# Mutating a Minibinder Against GreA

The target is transcription elongation factor GreA from Bacilli.

Target sequence: MVEKVYPMTLEGKEKLEQELEELKTIKRKEIVERIKIARSFGDLSENSEYESAKDEQAFVEGRITTLENMIRFAEIIDNDGVDQDEVSIGKTVTFQELPDGEEEEYTIVGSAEADPFSGKISNDSPIAQALIGKQLGDQVIIATPGGDMTVKITKVEAN

Starting minibinder: SELEEEYEESKRKLLELFNRKVEELEEEAAEGDPEAANDLRIYEEGREMLRKLRTKRAARQFMMFLLASGFEPEDYAEIAELFKPIMKFYQ

The predicted pose of the binder on its target:
């Protein structure tokens, strides 16, 4: 199978590297100490803290592995030479559904950085896929479950 | 009416789908899968949006949520197909 690559900006990769370092140098050590302390209590009523600490350990180790993989297979998207008005990863895009819909604003990021609750959408999302490569002022058709939606890009700015 | 029946069936099927995914993801997240924890947040939010969906505006908000949230292609396709009657109802 083709290995998965993780498109991201240089800044995005640096943030993941920061998180990885923090997990490996701080959080991992904290969890080991939590487990040691939990074991010292020694009865069934104290097992819940031990189990909680072991669950957190599994989560931390899993996150470390995931981050190491994402960083190892990162594909850095360089916006040098990309028009300031062109939609690309690392841009914040505002568009309006025509003829008189509301404006929507999204920041396009790599999948590893996506957080739709804060407006950071993956470059793989249907909205991002429709908008990438388009220009400020363009009318773009987005396929939706309710039929095609026509939007006008009203703002493009570097994130 | 037939449109109302399709709407109610669509909402019921979507809620049923989201409930099943939430249960699956809760189990996977408890086993320590960090991707499952993130997916769980997304499906829980979508489920709450569906529970409150009673207006054209709410339907559009759910549509935008689907388009923005980065669902796996086959999951998106299934959800989108089930959602079509709701969009049809409000057209």
């Amino acid at each position: 199978m083709v290995e998965k690559v993780y498109p991201m900006t240089l800044e995005g990769k640096e943030k993941l590297e920061q998180e990885l370092e923090e997990l490996k140098t701080i959080k991992r050590k904290e969890i080991v100490e939590r487990i040691k302390i939990a074991r010292s209590f020694g009865d069934l009523s104290e097992n819940s803290e031990y189990e909680s600490a072991k669950d957190e350990q599994a989560f931390v180790e899993g996150r470390i592995t995931t981050l190491e993989n994402m960083i190892r297979f990162a594909e850095i998207i360089d916006n040098d030479g990309v028009d300031q008005d062109e939609v690309s990863i690392g841009k914040t895009v505002t568009f309006q559904e025509l003829p008189d819909g509301e404006e929507e604003e999204y920041t396009i990021v790599g999948s590893a950085e996506a957080d739709p609750f804060s407006g950071k959408i993956s470059n793989d999302s249907p909205i991002a896929q429709a908008l990438i490569g388009k220009q400020l002022g363009d009318q773009v058709i987005i396929a939706t479950p309710g039929g095609d939606m026509t939007v006008k890009i009203t703002k493009v700015e570097a994130n | 009416s037939e449109l109302e029946e399709e709407y109610e069936e669509s909402k019921r099927k979507l809620l049923e789908l989201f409930n099943r995914k939430v249960e699956e993801l809760e189990e996977e997240a408890a086993e320590g899968d960090p991707e499952a924890a993130n997916d769980l947040r997304i499906y829980e939010e979508g489920r709450e949006m569906l529970r409150k969906l009673r207006t054209k505006r709410a339907a559009r908000q759910f549509m935008m949520f689907l388009l923005a949230s980065g669902f796996e292609p086959e999951d998106y396709a299934e959800i989108a197909e089930l959602f079509k009657p709701i969009m049809k109802f409000y057209q």

All structures, and all judgments of whether a mutation helps or harms binding, are computed rather than measured.

## 1. R41K+E45K

In the binder's second helix, R41 forms a salt bridge with target D115, and both R41 and E45 rest against target F117. Predicted affinity is essentially unchanged, so the starting design remains the incumbent. K45 still meets F117, while K41 has no stable partner, suggesting that the salt bridge is dispensable.

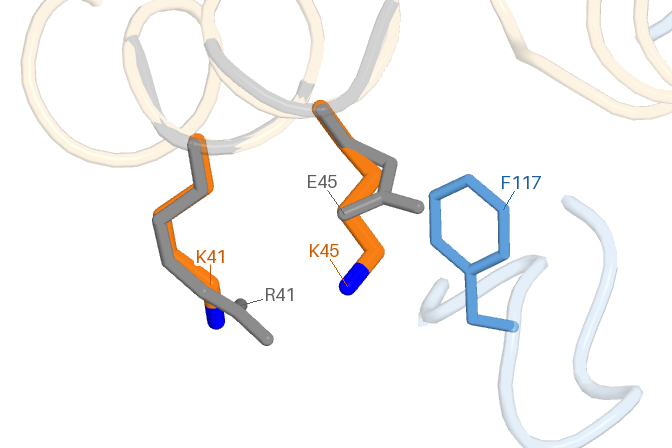
R41K+E45K near target F117, with the old binder overlaid on the new pose, old side chains gray, new ones orange and target residues blue. Dashes in these pictures mark polar contacts in a single prediction; the text counts only contacts that most of the models share.

## 2. R57N+Y76I

Binder R57, in helix 3, pairs with target E102, and Y76, in helix 4, lies against target P126. The variant scores below the incumbent and is dropped. N57 loses the pairing, I76 only grazes P126, and binder F83 and K84 leave target P145. Isoleucine may be too short to replace the ring, though either mutation could be responsible.

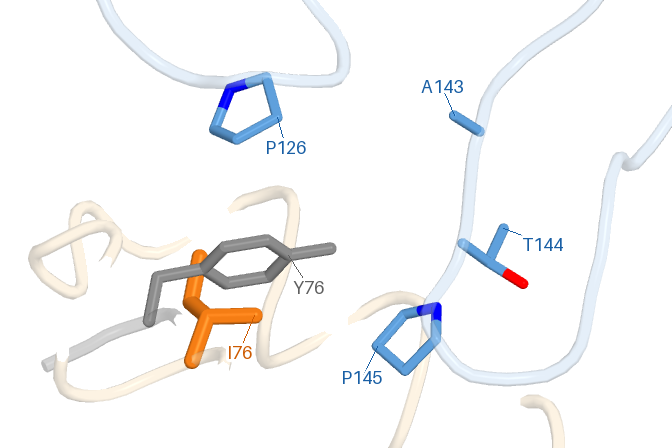
Y76I with target P126, A143, T144 and P145.

## 3. E45R+F65V

Binder E45 touches target F117, whereas F65, in helix 3, has no lasting target contact. Predicted affinity rises, and this variant becomes the incumbent. R45 and V65 both meet F117, and binder P34 gains target Y6 and T66. Arginine may suit an aromatic ring near acidic D115, and valine may fit where phenylalanine could not, but their contributions are not separated.

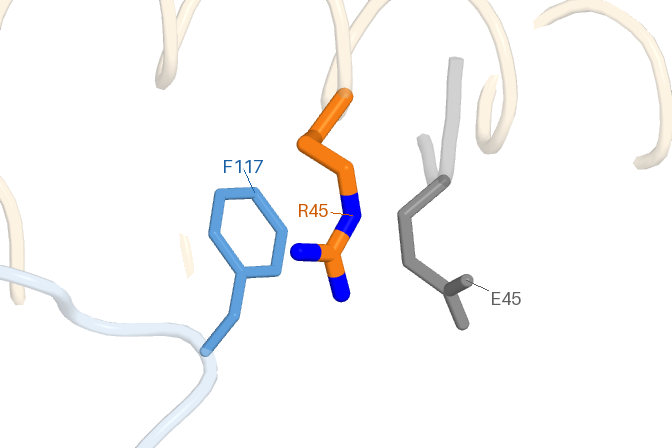
E45R beside target F117.

## 4. R41S+Q91R

Binder R41 now only brushes target A114, D115 and F117, and the terminal Q91 skims target G146. The variant scores level with the incumbent, which stays. Neither new residue holds a contact, and binder R45 pairs with D115. Both positions appear peripheral.

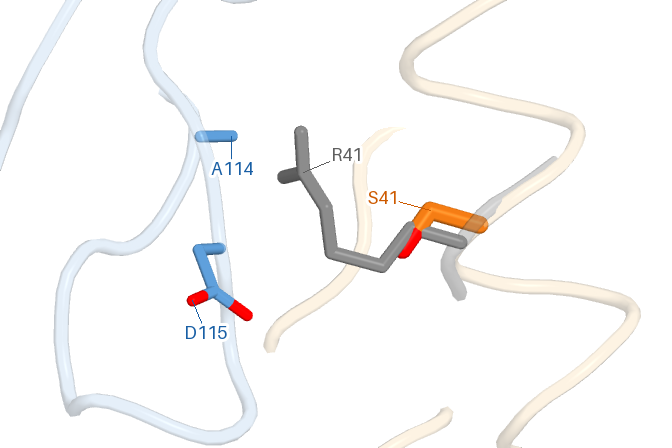
R41S near target A114 and D115.

## 5. R60Q+M87F

Binder R60, in helix 3, forms salt bridges with target E97 and E104, while M87, in helix 4, covers target G146. Predicted binding holds steady, and neither mutation is kept. Q60 gives up both bridges, and F87 still covers G146. The charge pairs may be worth little once water competes for them, or F87 may offset their loss.

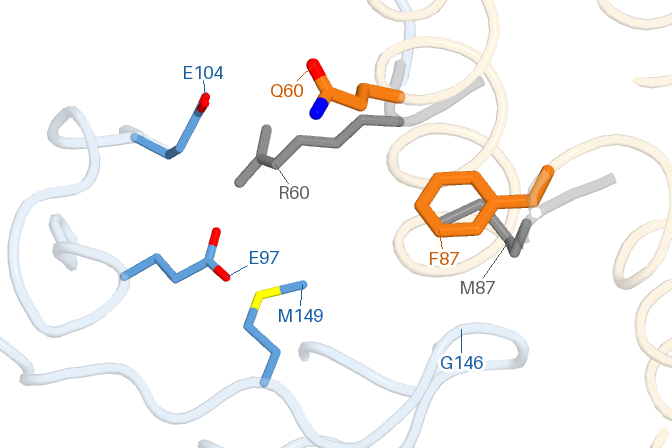
R60Q+M87F with target E97, E104, G146 and M149.

## 6. E31F+G46N

Binder E31, in helix 1, lightly touches target T65, and G46, in helix 2, lightly touches target F117. The variant is predicted to bind much more weakly and is discarded. F31 finds no partner, N46 hardly reaches F117, and hydrogen bonds from binder G32 to target N69 and binder E35 to target S111 disappear. A polar amide may be poorly suited beside the ring, but F31 could also be responsible.

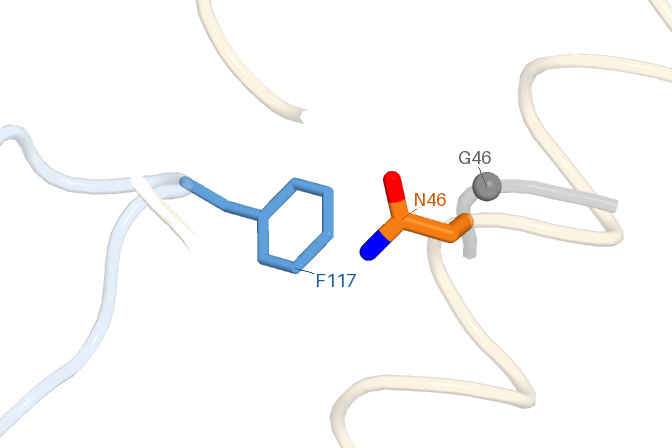
G46N beside target F117.

## 7. P34G+N38K

In helix 2, binder P34 sits against target Y6, T66, N69 and M70, and N38 hydrogen-bonds to the backbone of target S111 and A114. The pair is computed to be neutral, leaving the incumbent in place. G34 makes only glancing contacts, and K38 just reaches S111. The contacts do not explain why so much can be lost without penalty.

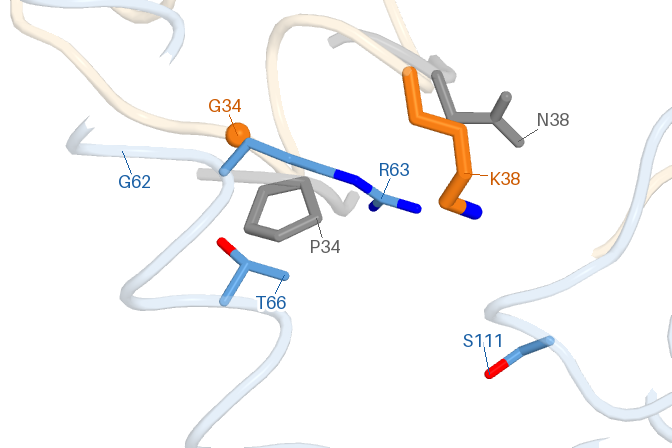
P34G+N38K with target G62, R63, T66 and S111, the old binder overlaid on the new pose.

## 8. N38V+G70V

Binder N38 has those same backbone hydrogen bonds, and the loop residue G70 skirts target S122, D124 and S125. Predicted affinity stays about the same, so neither mutation carries forward. V38 cannot form the side-chain bonds, while V70 settles against D124 and S125. Added packing may balance the loss, or neither may matter much.

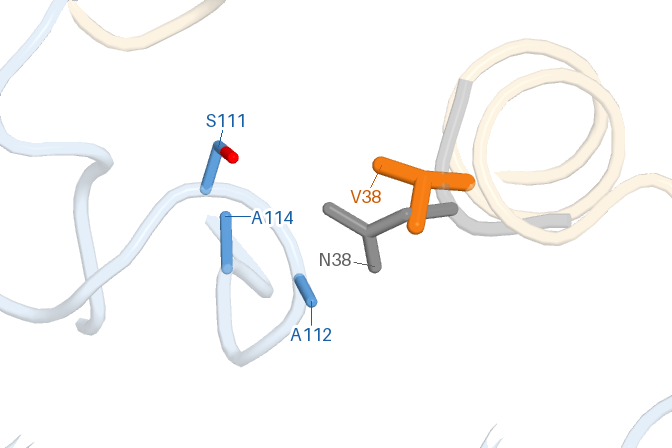
N38V near target S111, A112 and A114.

## 9. N38K+G46I

Binder N38 bonds to the backbone of target S111 and A114, and G46, lacking a side chain, scarcely meets target F117. This variant is expected to be a stronger binder and becomes the incumbent. I46 packs against F117, K38 makes only light contacts, and binder Q91 hydrogen-bonds to the backbone of target G146. Since N38K brought no gain in variant 7, hydrophobic cover from I46 is the likelier cause, although it is never tested alone.

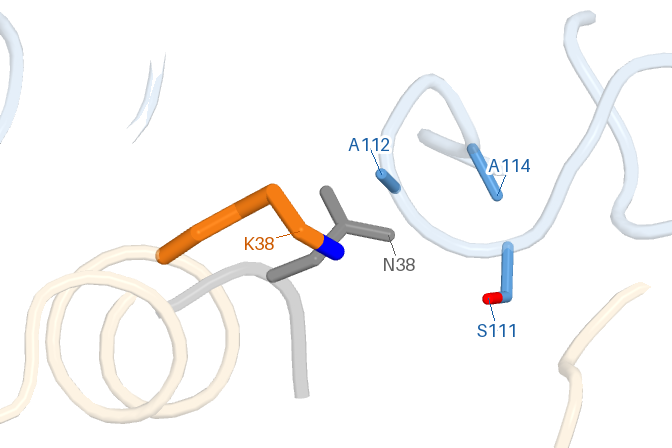
N38K near target S111, A112 and A114.

## 10. R60Q+S69K

Binder R60 bridges target E97 and E104, and S69, in the loop after helix 3, lies just within reach of target P116, S125 and P126. Predicted affinity falls, and the incumbent stands. Q60 again loses its bridges, while K69 presses against P116. R60Q was tolerated in variant 5, so suspicion falls on placing a long, charged side chain at 69.

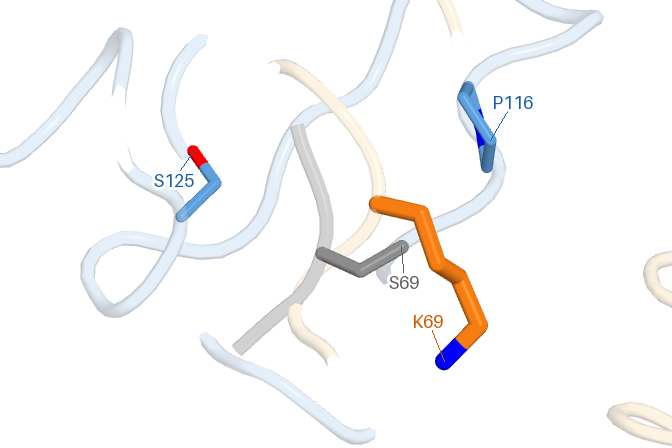
S69K with target P116 and S125.

## 11. E35W+M87K

Binder E35, in helix 2, forms a salt bridge with target K4, and M87 lies on target G146. The variant ties with the incumbent and is not adopted. W35 rests on target Y6 and S111, while K87 hydrogen-bonds to target T144 and the backbone of P145. These positions seem able to trade one kind of interaction for another.

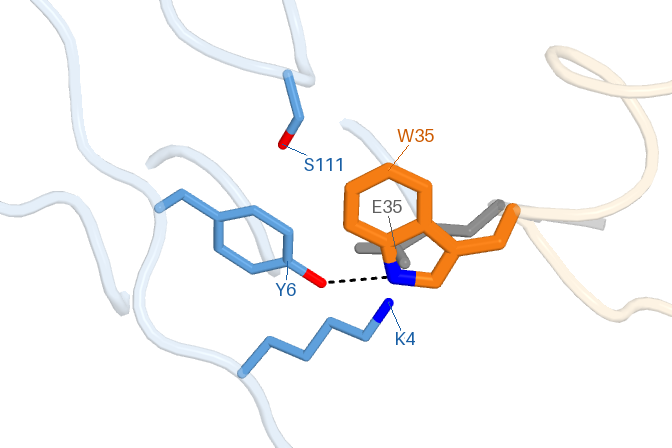
E35W with target K4, Y6 and S111.

## 12. R45M+L67Y

Binder R45 lies against target F117. L67, in helix 3, nestles among target P126, I127 and T144 and shares a backbone hydrogen bond with I127. The variant scores far below the incumbent and is set aside. M45 retains F117, and Y67 keeps the leucine's contacts while adding target P145, but binder M64 and Q91 lose target E104 and G146, respectively. The ring may be too bulky, displacing its neighbors.

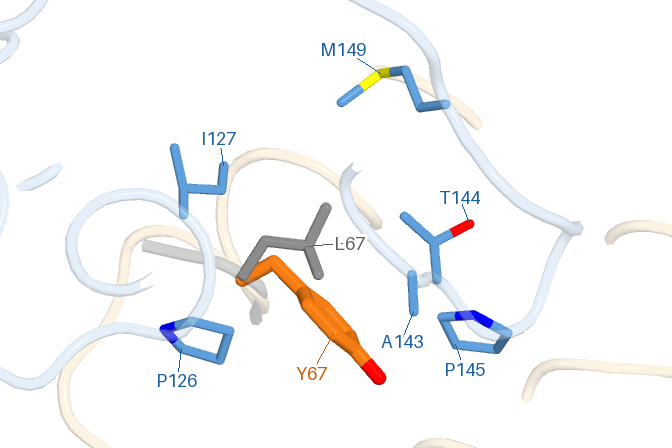
L67Y among target P126, I127, A143, T144, P145 and M149.

## 13. R45Y+S69E

Binder R45 contacts target F117, and S69 grazes target P116, S125 and P126. The combination is computed to be unfavorable and is not retained. The contacts are essentially the same and offer no explanation. Losing arginine's charge, or adding a glutamate near this acidic surface, could be costly.

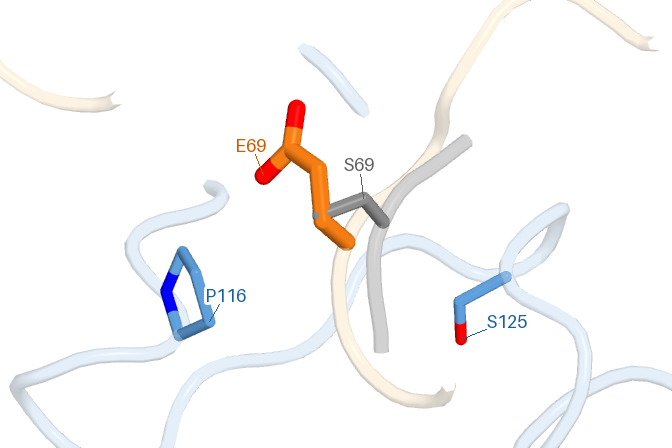
S69E near target P116 and S125.

## 14. M64S+L67F

In helix 3, binder M64 lies across target F95, E104 and M149, while L67 contacts target P126, I127 and T144. Predicted affinity falls sharply, so the incumbent remains. S64 barely reaches target E104 and Y106, and F67 loses both P126 and the backbone bond to I127. Stripping hydrophobic cover at one site and crowding the other could each contribute.

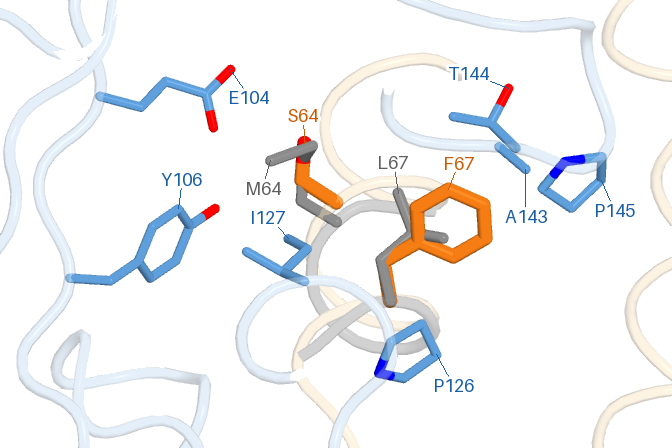
M64S+L67F with target E104, Y106, P126, I127, A143, T144 and P145.

## 15. I42L+Y76I

Binder I42, in helix 2, touches target P116, and Y76 touches target P126. The variant is expected to be a weaker binder and is dropped. L42 adds target F117 and I76 retains P126, so the contacts give no clear reason. Y76I is shared with variant 2, hinting that the tyrosine matters.

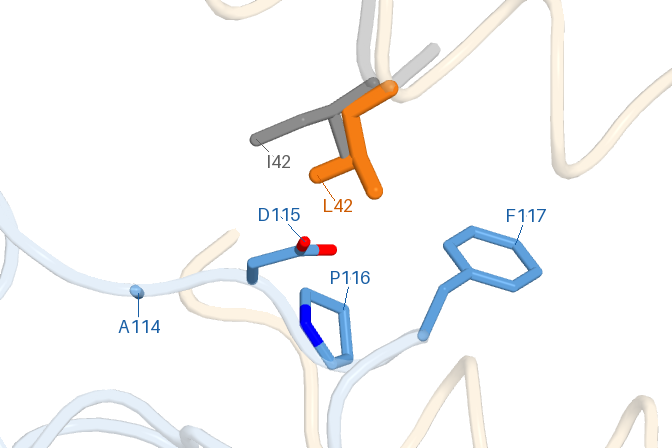
I42L with target A114, D115, P116 and F117.

## 16. E35R+Y76S

Binder E35 pairs with target K4, and Y76 rests on target P126. This variant scores below the incumbent, which is retained. R35 exchanges the salt bridge for a hydrogen bond to target S111, S76 loses contact, and binder A80 leaves target P145. Because variant 11 tolerated losing the bridge, the missing ring is the likelier cause, though R35 might also repel K4.

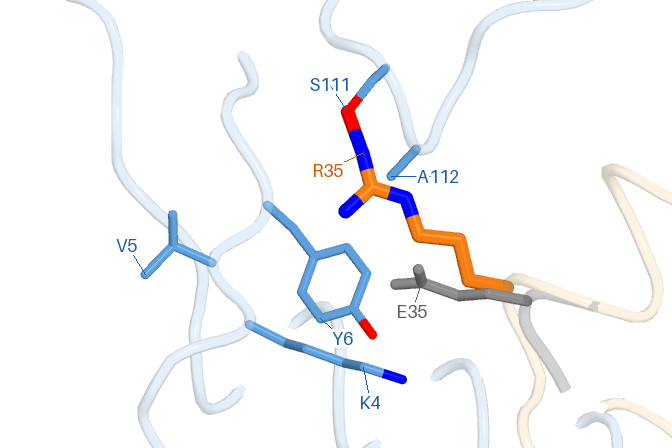
E35R near target K4, V5, Y6, S111 and A112.

## 17. E35D+A68E

Binder E35 pairs with target K4, while A68, in helix 3, is loosely surrounded by target Y106, P116, I121, S122, S125 and I127. The pair is computed to be strongly unfavorable and is discarded. D35 loses K4. E68 pushes against P116, I121 and I127 and hydrogen-bonds to S125 and the I127 backbone, but the pose shifts, and binder I42 and M64 lose packing. Forcing a larger, charged group into this largely nonpolar space probably displaces the binder.

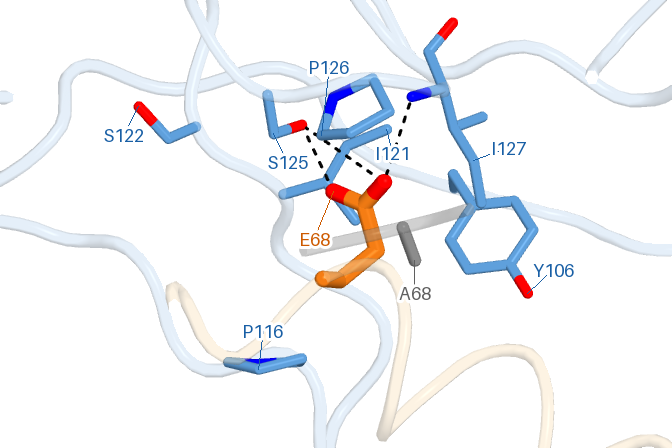
A68E among target Y106, P116, I121, S122, S125, P126 and I127.

## 18. I42L+L67Y

Binder I42 meets target P116, and L67 sits among target P126, I127 and T144. The variant is predicted to bind far more weakly, leaving the incumbent unchanged. L42 adds target F117 and Y67 adds target P145, but binder M63 and F83 lose P145. Every variant with a ring at 67 suffers a large predicted loss, whatever its partner mutation, which points to crowding.

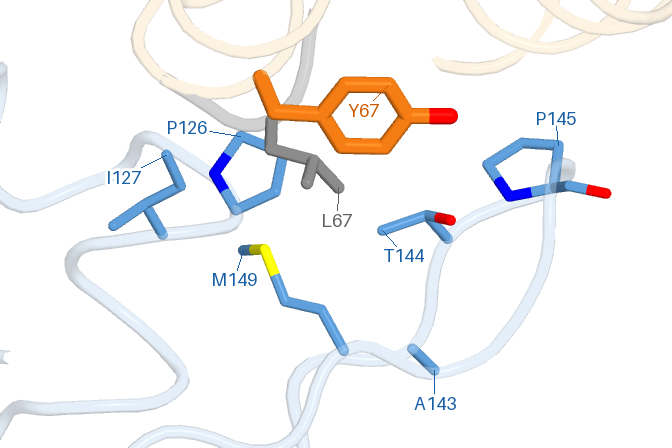
L67Y with target P126, I127, A143, T144, P145 and M149.

## The resulting design

The best design is variant 9, carrying N38K+E45R+G46I+F65V. It scores far above the starting design, and its interface is predicted with confidence.

Final sequence: SELEEEYEESKRKLLELFNRKVEELEEEAAEGDPEAAKDLRIYERIREMLRKLRTKRAARQFMMVLLASGFEPEDYAEIAELFKPIMKFYQ

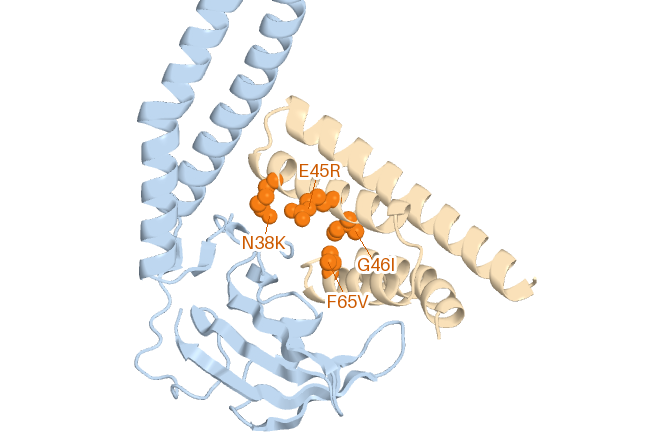
The final complex, with the target pale blue, the binder pale orange and side chains that differ from the start as orange spheres.

## What GreA wants from a binder

The predictions favor nonpolar cover around target P116 and F117, supplied by binder I42, I46, M49 and V65, with R45 alongside. They also favor leucine at binder 67 against target P126 and I127, methionine at 64 over target F95 and M149, and tyrosine at 76 on target P126. Binder M63, A80, F83 and K84 complete the interface around target P145.

Binder positions 35, 38, 41, 60, 87 and 91 appear more forgiving, and no single salt bridge emerges as essential. Since every mutation was tested in a pair, these assignments remain inferences.

The predictions argue against rings at binder 67, shrinking 64 or 76, long charged residues at 68 or 69, and possibly a polar residue at 46. They favor side chains that fit the available space, since added contacts often accompany weaker predicted binding.